Designing a minibinder against a pyridoxamine 5'-phosphate oxidase domain

The surface covered by the binder was a patch of short helices and connecting loops, with aromatic and aliphatic side chains lying among lysines and arginines. It belonged to a pyridoxamine 5'-phosphate oxidase N-terminal domain-containing protein from Candidatus Woykebacteria. All structures and binding effects described here were computed, not measured.

Target sequence: MKPSRDELKKLIFDYLSINKRMSLATCKDNVPWAATVMYAYDDDLNIYFLSKIETRKVQNILTNSKVAVTINEVTGGIGKVRGIQLEGECMMVGGLEASKAYAIFLKRYFWLRDYIPSAKQMFSKAIRDRLFKITPKKIYYLDDERFGPGGREMLEL

Starting binder, 88 residues: MTVEEFIEAIKKLEKFLKENGVNVSITEKRVIAKNKKDEIDVDFSDPDEIIVNVDGEIYKIDLKKESPEIDSILGMIVGIIIYMAYMQ

Structure prediction before any mutation:
């Protein structure tokens, strides 16, 4: 059965909520690159991550904002695949977007892992790393159990 | 985010912060946020630099050299202050 737009959004949010890392694809001069990063997200399905400016992924993004992302479970077998695939644009962000995303990032990853960072640790990361926002254009949700083997549904934003 | 926008952001959050155990002191040139565990003191008195004191450790941010990065840094400091409210 094909989900409504709202049902599909809920499935995507549910899947985002149970994962921690994404594989981020970037490209410069037709040479692709992929790296695994931790992510946060907001209620509009924007995806956020932190990175140092000098990394290859950021250098790629600064010249080519087009990115792709996959989020997949490590576990599961044949006929039980779930995942997210998306494409979008990535830009460095600051201001209140950075404030919200960094607070969500800290709460999600440090608190839930029984590690509570000190203010010094949080601040030293804030002056070293920069925050990036991925604005998705298309998000595919893959769910073999809901949609049948190889089945997926697409949300266009 | 400008210094003025930073101060206004903390003012808007003041009720939420106080309700969640973060005491804030706000003046035209300084913001101090403190919970049971940590204190962050952000001082804008010098027009050329921001002085951030985090639990006794001092950091200086040069406003003239860090212009594109100031927006990100100030935004993330607001994020840390928000997170202090979640830490209790």
């Amino acid at each position: 059965m094909k989900p409504s737009r709202d049902e599909l959004k809920k499935l995507i949010f549910d899947y985002l909520s149970i994962n921690k890392r994404m594989s981020l694809a970037t490209c410069k001069d037709n040479v692709p690159w992929a790296a695994t990063v931790m992510y946060a997200y907001d209620d509009d399905l924007n995806i956020y991550f932190l990175s140092k400016i000098e990394t290859r992924k950021v250098q790629n993004i600064l010249t080519n904002s087009k990115v792709a992302v996959t989020i997949n479970e490590v576990t599961g077998g044949i006929g039980k695949v779930r995942g997210i695939q998306l494409e979008g644009e990535c830009m460095m962000v600051g201001g209140l977007e950075a404030s919200k995303a960094y607070a969500i990032f800290l709460k999600r990853y440090f608190w839930l892992r029984d590690y509570i960072p000190s203010a010094k640790q949080m601040f030293s990361k804030a002056i070293r790393d920069r925050l990036f926002k991925i604005t998705p254009k298309k998000i595919y949700y893959l769910d073999d159990e809901r949609f049948g083997p190889g089945g997926r549904e697409m949300l266009e934003l | 985010m400008t210094v003025e926008e930073f101060i206004e952001a903390i003012k808007k959050l003041e009720k939420f912060l106080k309700e969640n155990g973060v005491n804030v002191s706000i003046t035209e040139k300084r913001v101090i946020a403190k919970n049971k565990k940590d204190e962050i003191d952000v001082d804008f008195s010098d027009p050329d630099e921001i002085i951030v004191n985090v639990d006794g450790e001092i950091y200086k941010i040069d406003l003239k050299k860090e212009s594109p990065e100031i927006d990100s840094i100030l935004g993330m400091i607001v994020g840390i202050i928000i997170y202090m409210a979640y830490m209790q």

The binder's second helix lay across target Y102, L106, M122 and F123, with its strands alongside. Each design was made from, and compared with, the best so far, called the working design. Mutations are always in the binder, and residues numbered above 90 are the target's.

Design 1. I40V shortened a strand residue that rested against target A119. Predicted affinity fell. The valine made no steady contact, the pose shifted, and binder V52 and V54 lost their contacts with F123 and A119, respectively. Isoleucine's extra carbon probably helped seat the sheet.

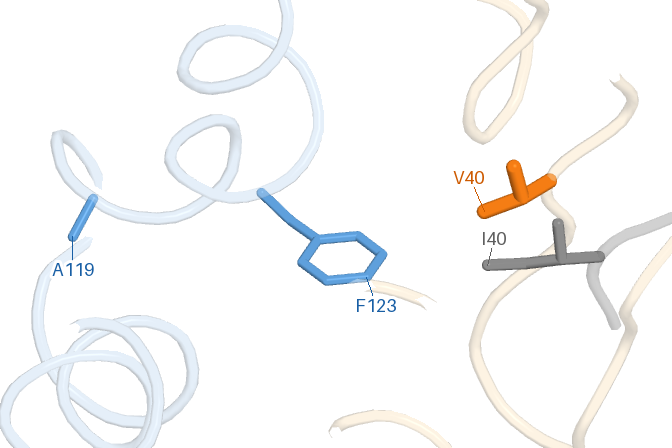
I40V near target A119 and F123, with the old side chain gray, the new one orange and target residues blue. The close-ups each come from a single predicted structure, whose polar contacts are dashed; the text goes by what most predictions agree on, which may be fewer bonds.

Design 2. A9L enlarged a first-helix residue that only grazed target L96. Predicted binding was essentially unchanged, and the mutation was not kept. Leucine did pack on L96, but binder M1 lost that contact and Y83 left K107, so gains and losses may have cancelled.

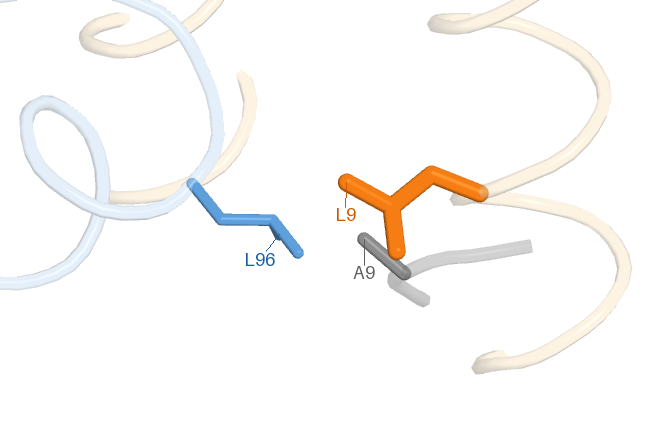
A9L beside target L96.

Design 3. G79A added a methyl group where the second helix lightly brushed target S99 and A103. Predicted affinity stayed about level, and the starting sequence remained the working design. Alanine fitted against S99, Y102 and A103, so there was apparently room for it but little to gain.

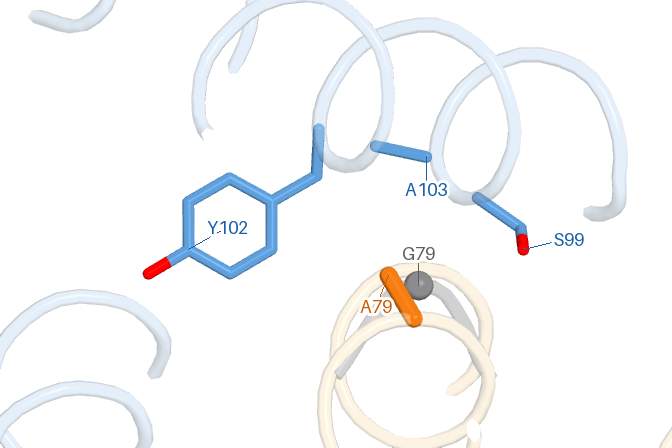
G79A with target S99, Y102 and A103.

Design 4. Y59E+Y83L replaced two tyrosines, the first lying on target F123 and the second on L106, K107, P117 and M122. The pair was predicted to strengthen binding greatly and became the working design. E59 kept the F123 contact and formed a salt bridge with R128. L83 gave up P117 but reached A103, while binder I73 and I80 gained contacts with I127 and A119, respectively. Charge pairing and a more compact helix side chain may both have helped, but their shares could not be separated.

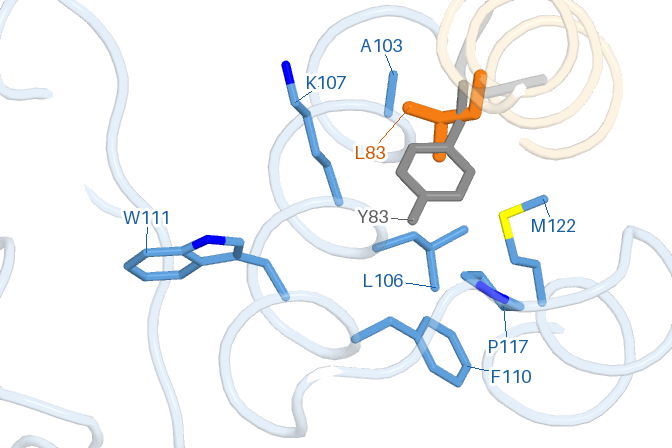
Y83L among target A103, L106, K107, F110, W111, P117 and M122.

Design 5. E69P+M87D changed a glutamate lying against target R130 and a methionine packed on I116, P117 and M122. Predicted affinity dropped sharply. Proline still touched R130, but aspartate barely reached I116. A short, charged side chain is a poor cover for a nonpolar patch, and proline may also have disturbed the helix.

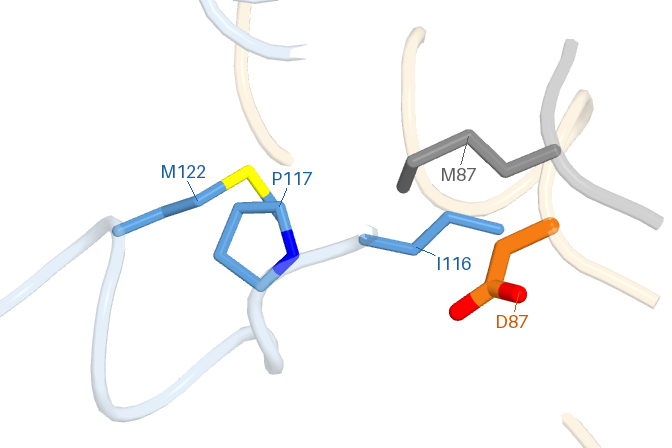
M87D near target I116, P117 and M122.

Design 6. D71G+M76G removed two helix side chains. D71 had touched target G94 and hydrogen-bonded to the G95 backbone, while M76 had spanned Y102, F123, A126 and I127. The change was predicted to weaken binding severely. G71 had no steady contact and G76 only skimmed Y102 and I127. The likely costs were a lost polar anchor, an emptied hydrophobic pocket and a floppier helix, in unknown proportions.

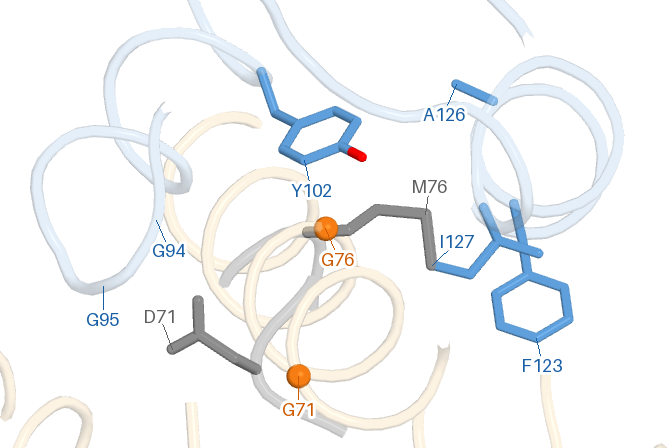
M76G and D71G with target G94, G95, Y102, F123, A126 and I127.

Design 7. E57Q+S72I+I82Q altered a glutamate salt-bridged to target K120, a serine barely in reach of Y102 and R130, and an isoleucine with no steady contact. Predicted affinity rose, and all three mutations were carried forward. Q57 still lay on K120, added F123 and hydrogen-bonded to S124. I72 packed on Y102 and R130, whereas Q82 only brushed S99. The added packing plausibly outweighed the lost salt bridge, though no mutation was tested alone.

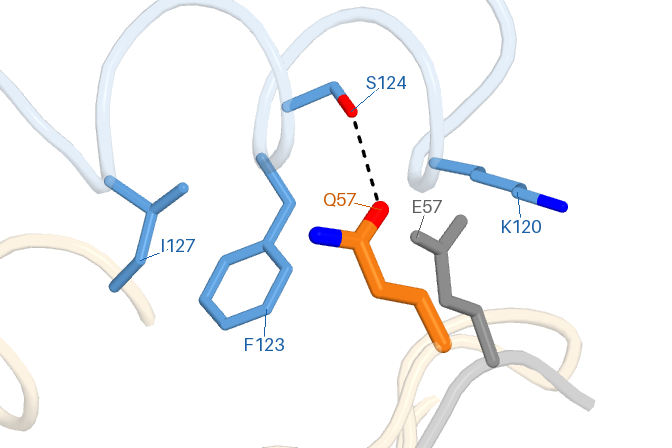
E57Q with target K120, F123, S124 and I127.

Design 8. Q57K+I80Y changed that glutamine, with its hydrogen bond to target S124, and an isoleucine nestled among L106, A119, M122 and F123. Binding was predicted to weaken greatly. No reliable pose emerged, so new contacts could not be assigned. Tyrosine may have fitted the pocket poorly, and lysine may have been repelled by K120.

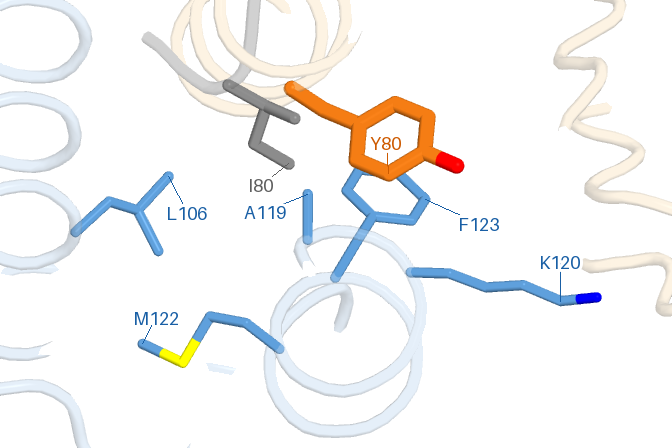
I80Y with target L106, A119, K120, M122 and F123.

Design 9. D71E+I72V+M76E altered the hydrogen-bond partner of target G95, the isoleucine on Y102 and R130, and the methionine across Y102, F123, A126 and I127. Predicted affinity fell steeply, and the binder could not be placed with confidence. Burying a charge at position 76 was a plausible cause, although lengthening residue 71 or shortening residue 72 could have contributed.

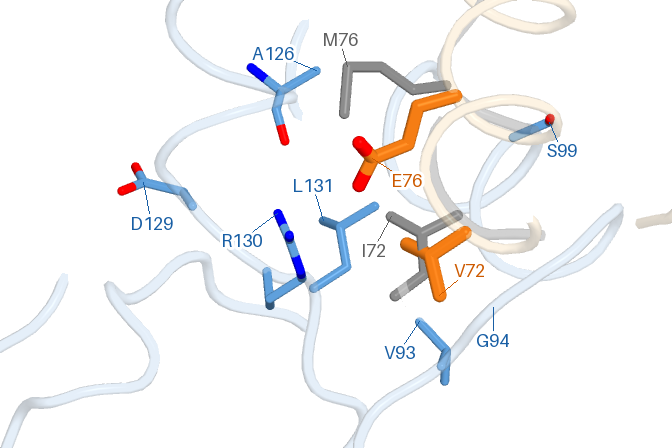
M76E and I72V with target V93, G94, S99, A126, D129, R130 and L131.

Design 10. Y86E replaced a tyrosine that packed against and hydrogen-bonded to target K107. It was predicted to strengthen binding and joined the working design. Glutamate formed a salt bridge with K107, and binder K37 gained a hydrogen bond to the I116 backbone. A flexible polar side chain may have suited this spot better than a bulky ring, whether or not its charge mattered.

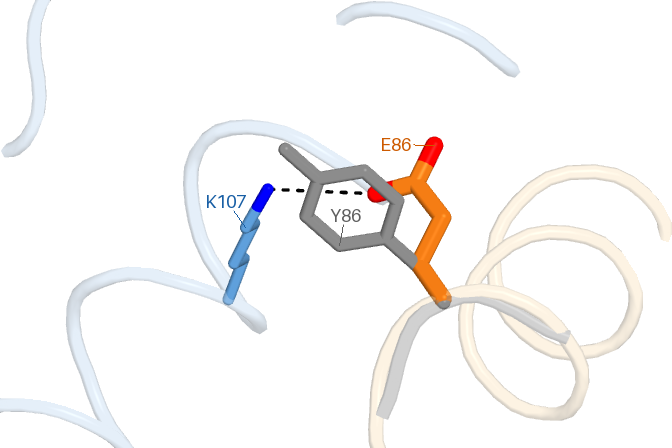
Y86E beside target K107.

Design 11. I80R put arginine in place of the isoleucine enclosed by target L106, A119, M122 and F123. A large fall in predicted affinity followed, with no dependable pose. This nonpolar pocket probably accommodated neither the length nor the charge of arginine.

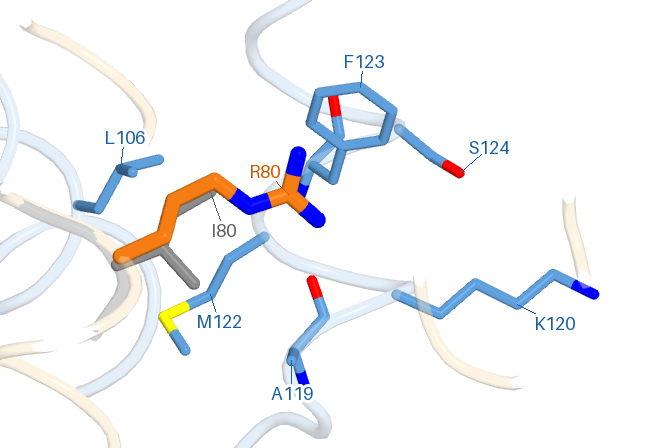
I80R, laid onto the earlier design's pose, with target L106, A119, K120, M122, F123 and S124.

Design 12. M1H changed the binder's first residue, which had only fleeting contact with target G95, L96 and S99. The mutation was predicted to weaken binding. Histidine held no steady contact, binder D71 moved its packing from G94 to G95, and I77 lost F123. These small changes did not clearly explain the result.

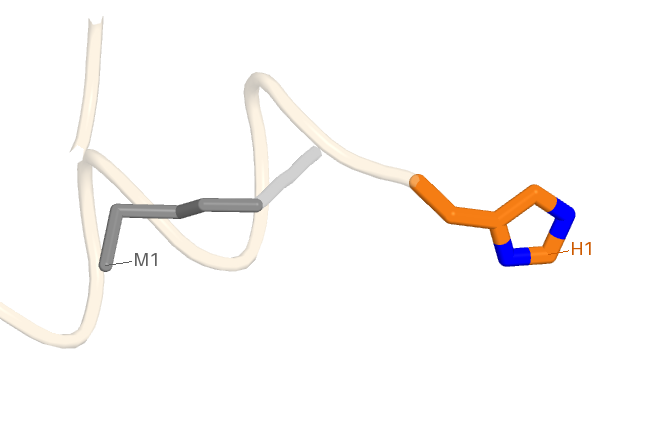
M1H, with the old binder laid onto the new pose and no target residue close enough to draw.

Design 13. D55E+E59V+L83M changed an aspartate hydrogen-bonded to the target K120 backbone, the glutamate paired with R128, and the leucine on A103, L106, K107 and M122. Predicted affinity fell a long way. M83 kept leucine's partners, and E55 and V59 still packed, but the hydrogen bond and salt bridge were gone, as were binder K37's hydrogen bonds to I116 and P117. Lost polar contacts were a likely cause, though a poorer methionine fit could not be excluded.

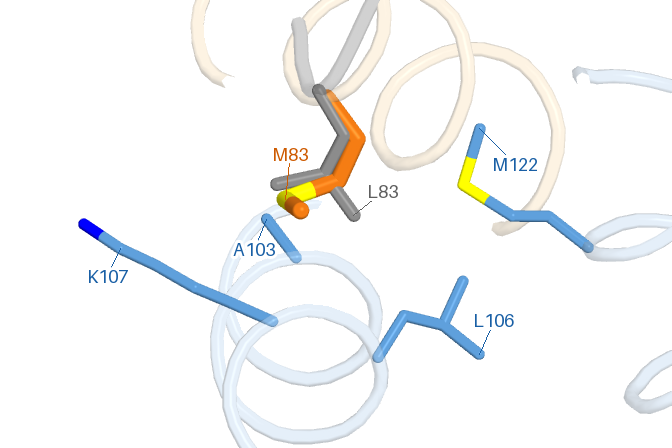
L83M with target A103, L106, K107 and M122.

Design 14. E86Q neutralized the glutamate salt-bridged to target K107. Predicted binding hardly changed, and the working design kept E86. Glutamine barely touched the lysine, suggesting that the bridge was worth little and that the predicted gain from Y86E owed more to removing tyrosine.

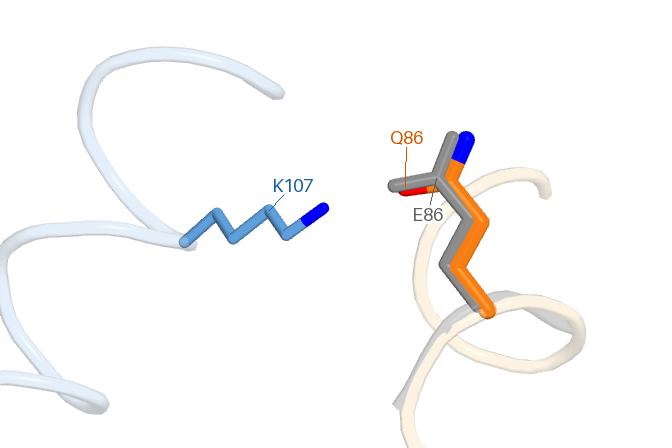
E86Q beside target K107.

Design 15. I80M offered an unbranched hydrophobic side chain to the pocket of target L106, A119, M122 and F123. It was predicted to weaken binding markedly. Methionine held M122 and F123 but missed L106 and A119, while binder I72 lost Y102, M84 lost A119 and E5 lost L96. Hydrophobicity alone was apparently insufficient.

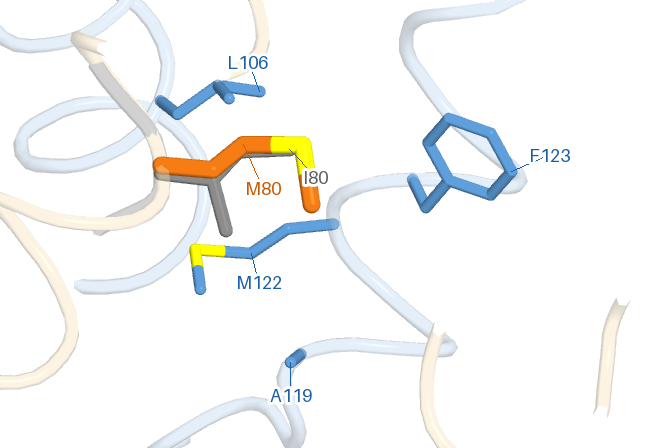
I80M with target L106, A119, M122 and F123.

Design 16. I80L moved the branch point of the side chain that contacted target L106, A119, M122 and F123, without changing its size. Predicted affinity dropped heavily. Like methionine, leucine retained only M122 and F123, and the contacts of binder E5 and M84 disappeared. Taken together, the substitutions here suggested that the pocket matched isoleucine's shape, branched close to the backbone.

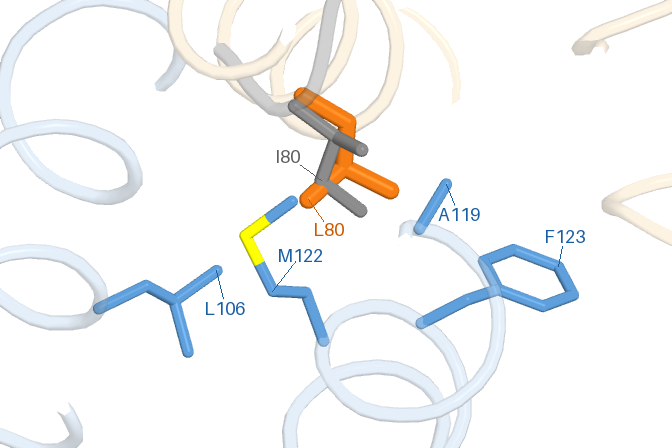
I80L with target L106, A119, M122 and F123.

The best overall was design 10, carrying E57Q+Y59E+S72I+I82Q+Y83L+Y86E. It had a confidently modelled interface and was predicted to bind far more strongly than the starting binder.

Final sequence: MTVEEFIEAIKKLEKFLKENGVNVSITEKRVIAKNKKDEIDVDFSDPDEIIVNVDGQIEKIDLKKESPEIDIILGMIVGIIQLMAEMQ

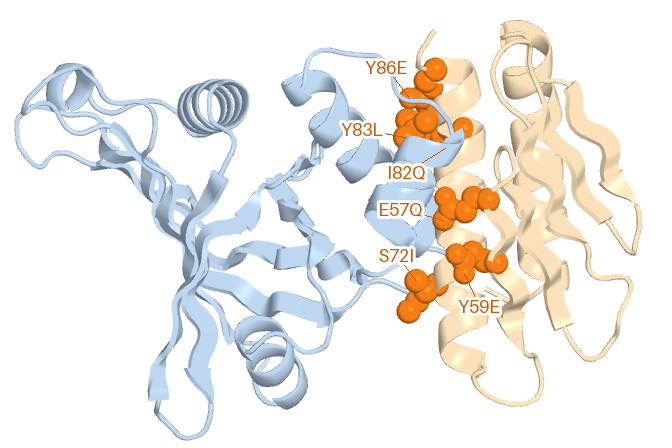
The final complex, with the target pale blue, the binder pale orange and side chains that differ from the start as orange spheres.

The predictions favored a closely fitted hydrophobic helix face. The clearest requirement was isoleucine at binder position 80, against target L106, A119, M122 and F123. Binder I40 on A119 was also preferred to valine. Evidence from combined mutations supported M76 across Y102 and I127, I72 on Y102, L83 by A103 and L106, and M87 near P117.

Around this core, the favored designs had polar partners for the target: binder D71 for the G95 backbone, D55 for the K120 backbone, Q57 for S124 and E59 for R128. Position 86 accepted glutamate or glutamine, and extra packing at 9 or 79 brought no predicted gain. The changes to avoid were reshaping position 80, putting charge or glycine on the hydrophobic face, stripping the surrounding polar contacts and replacing M1 with histidine.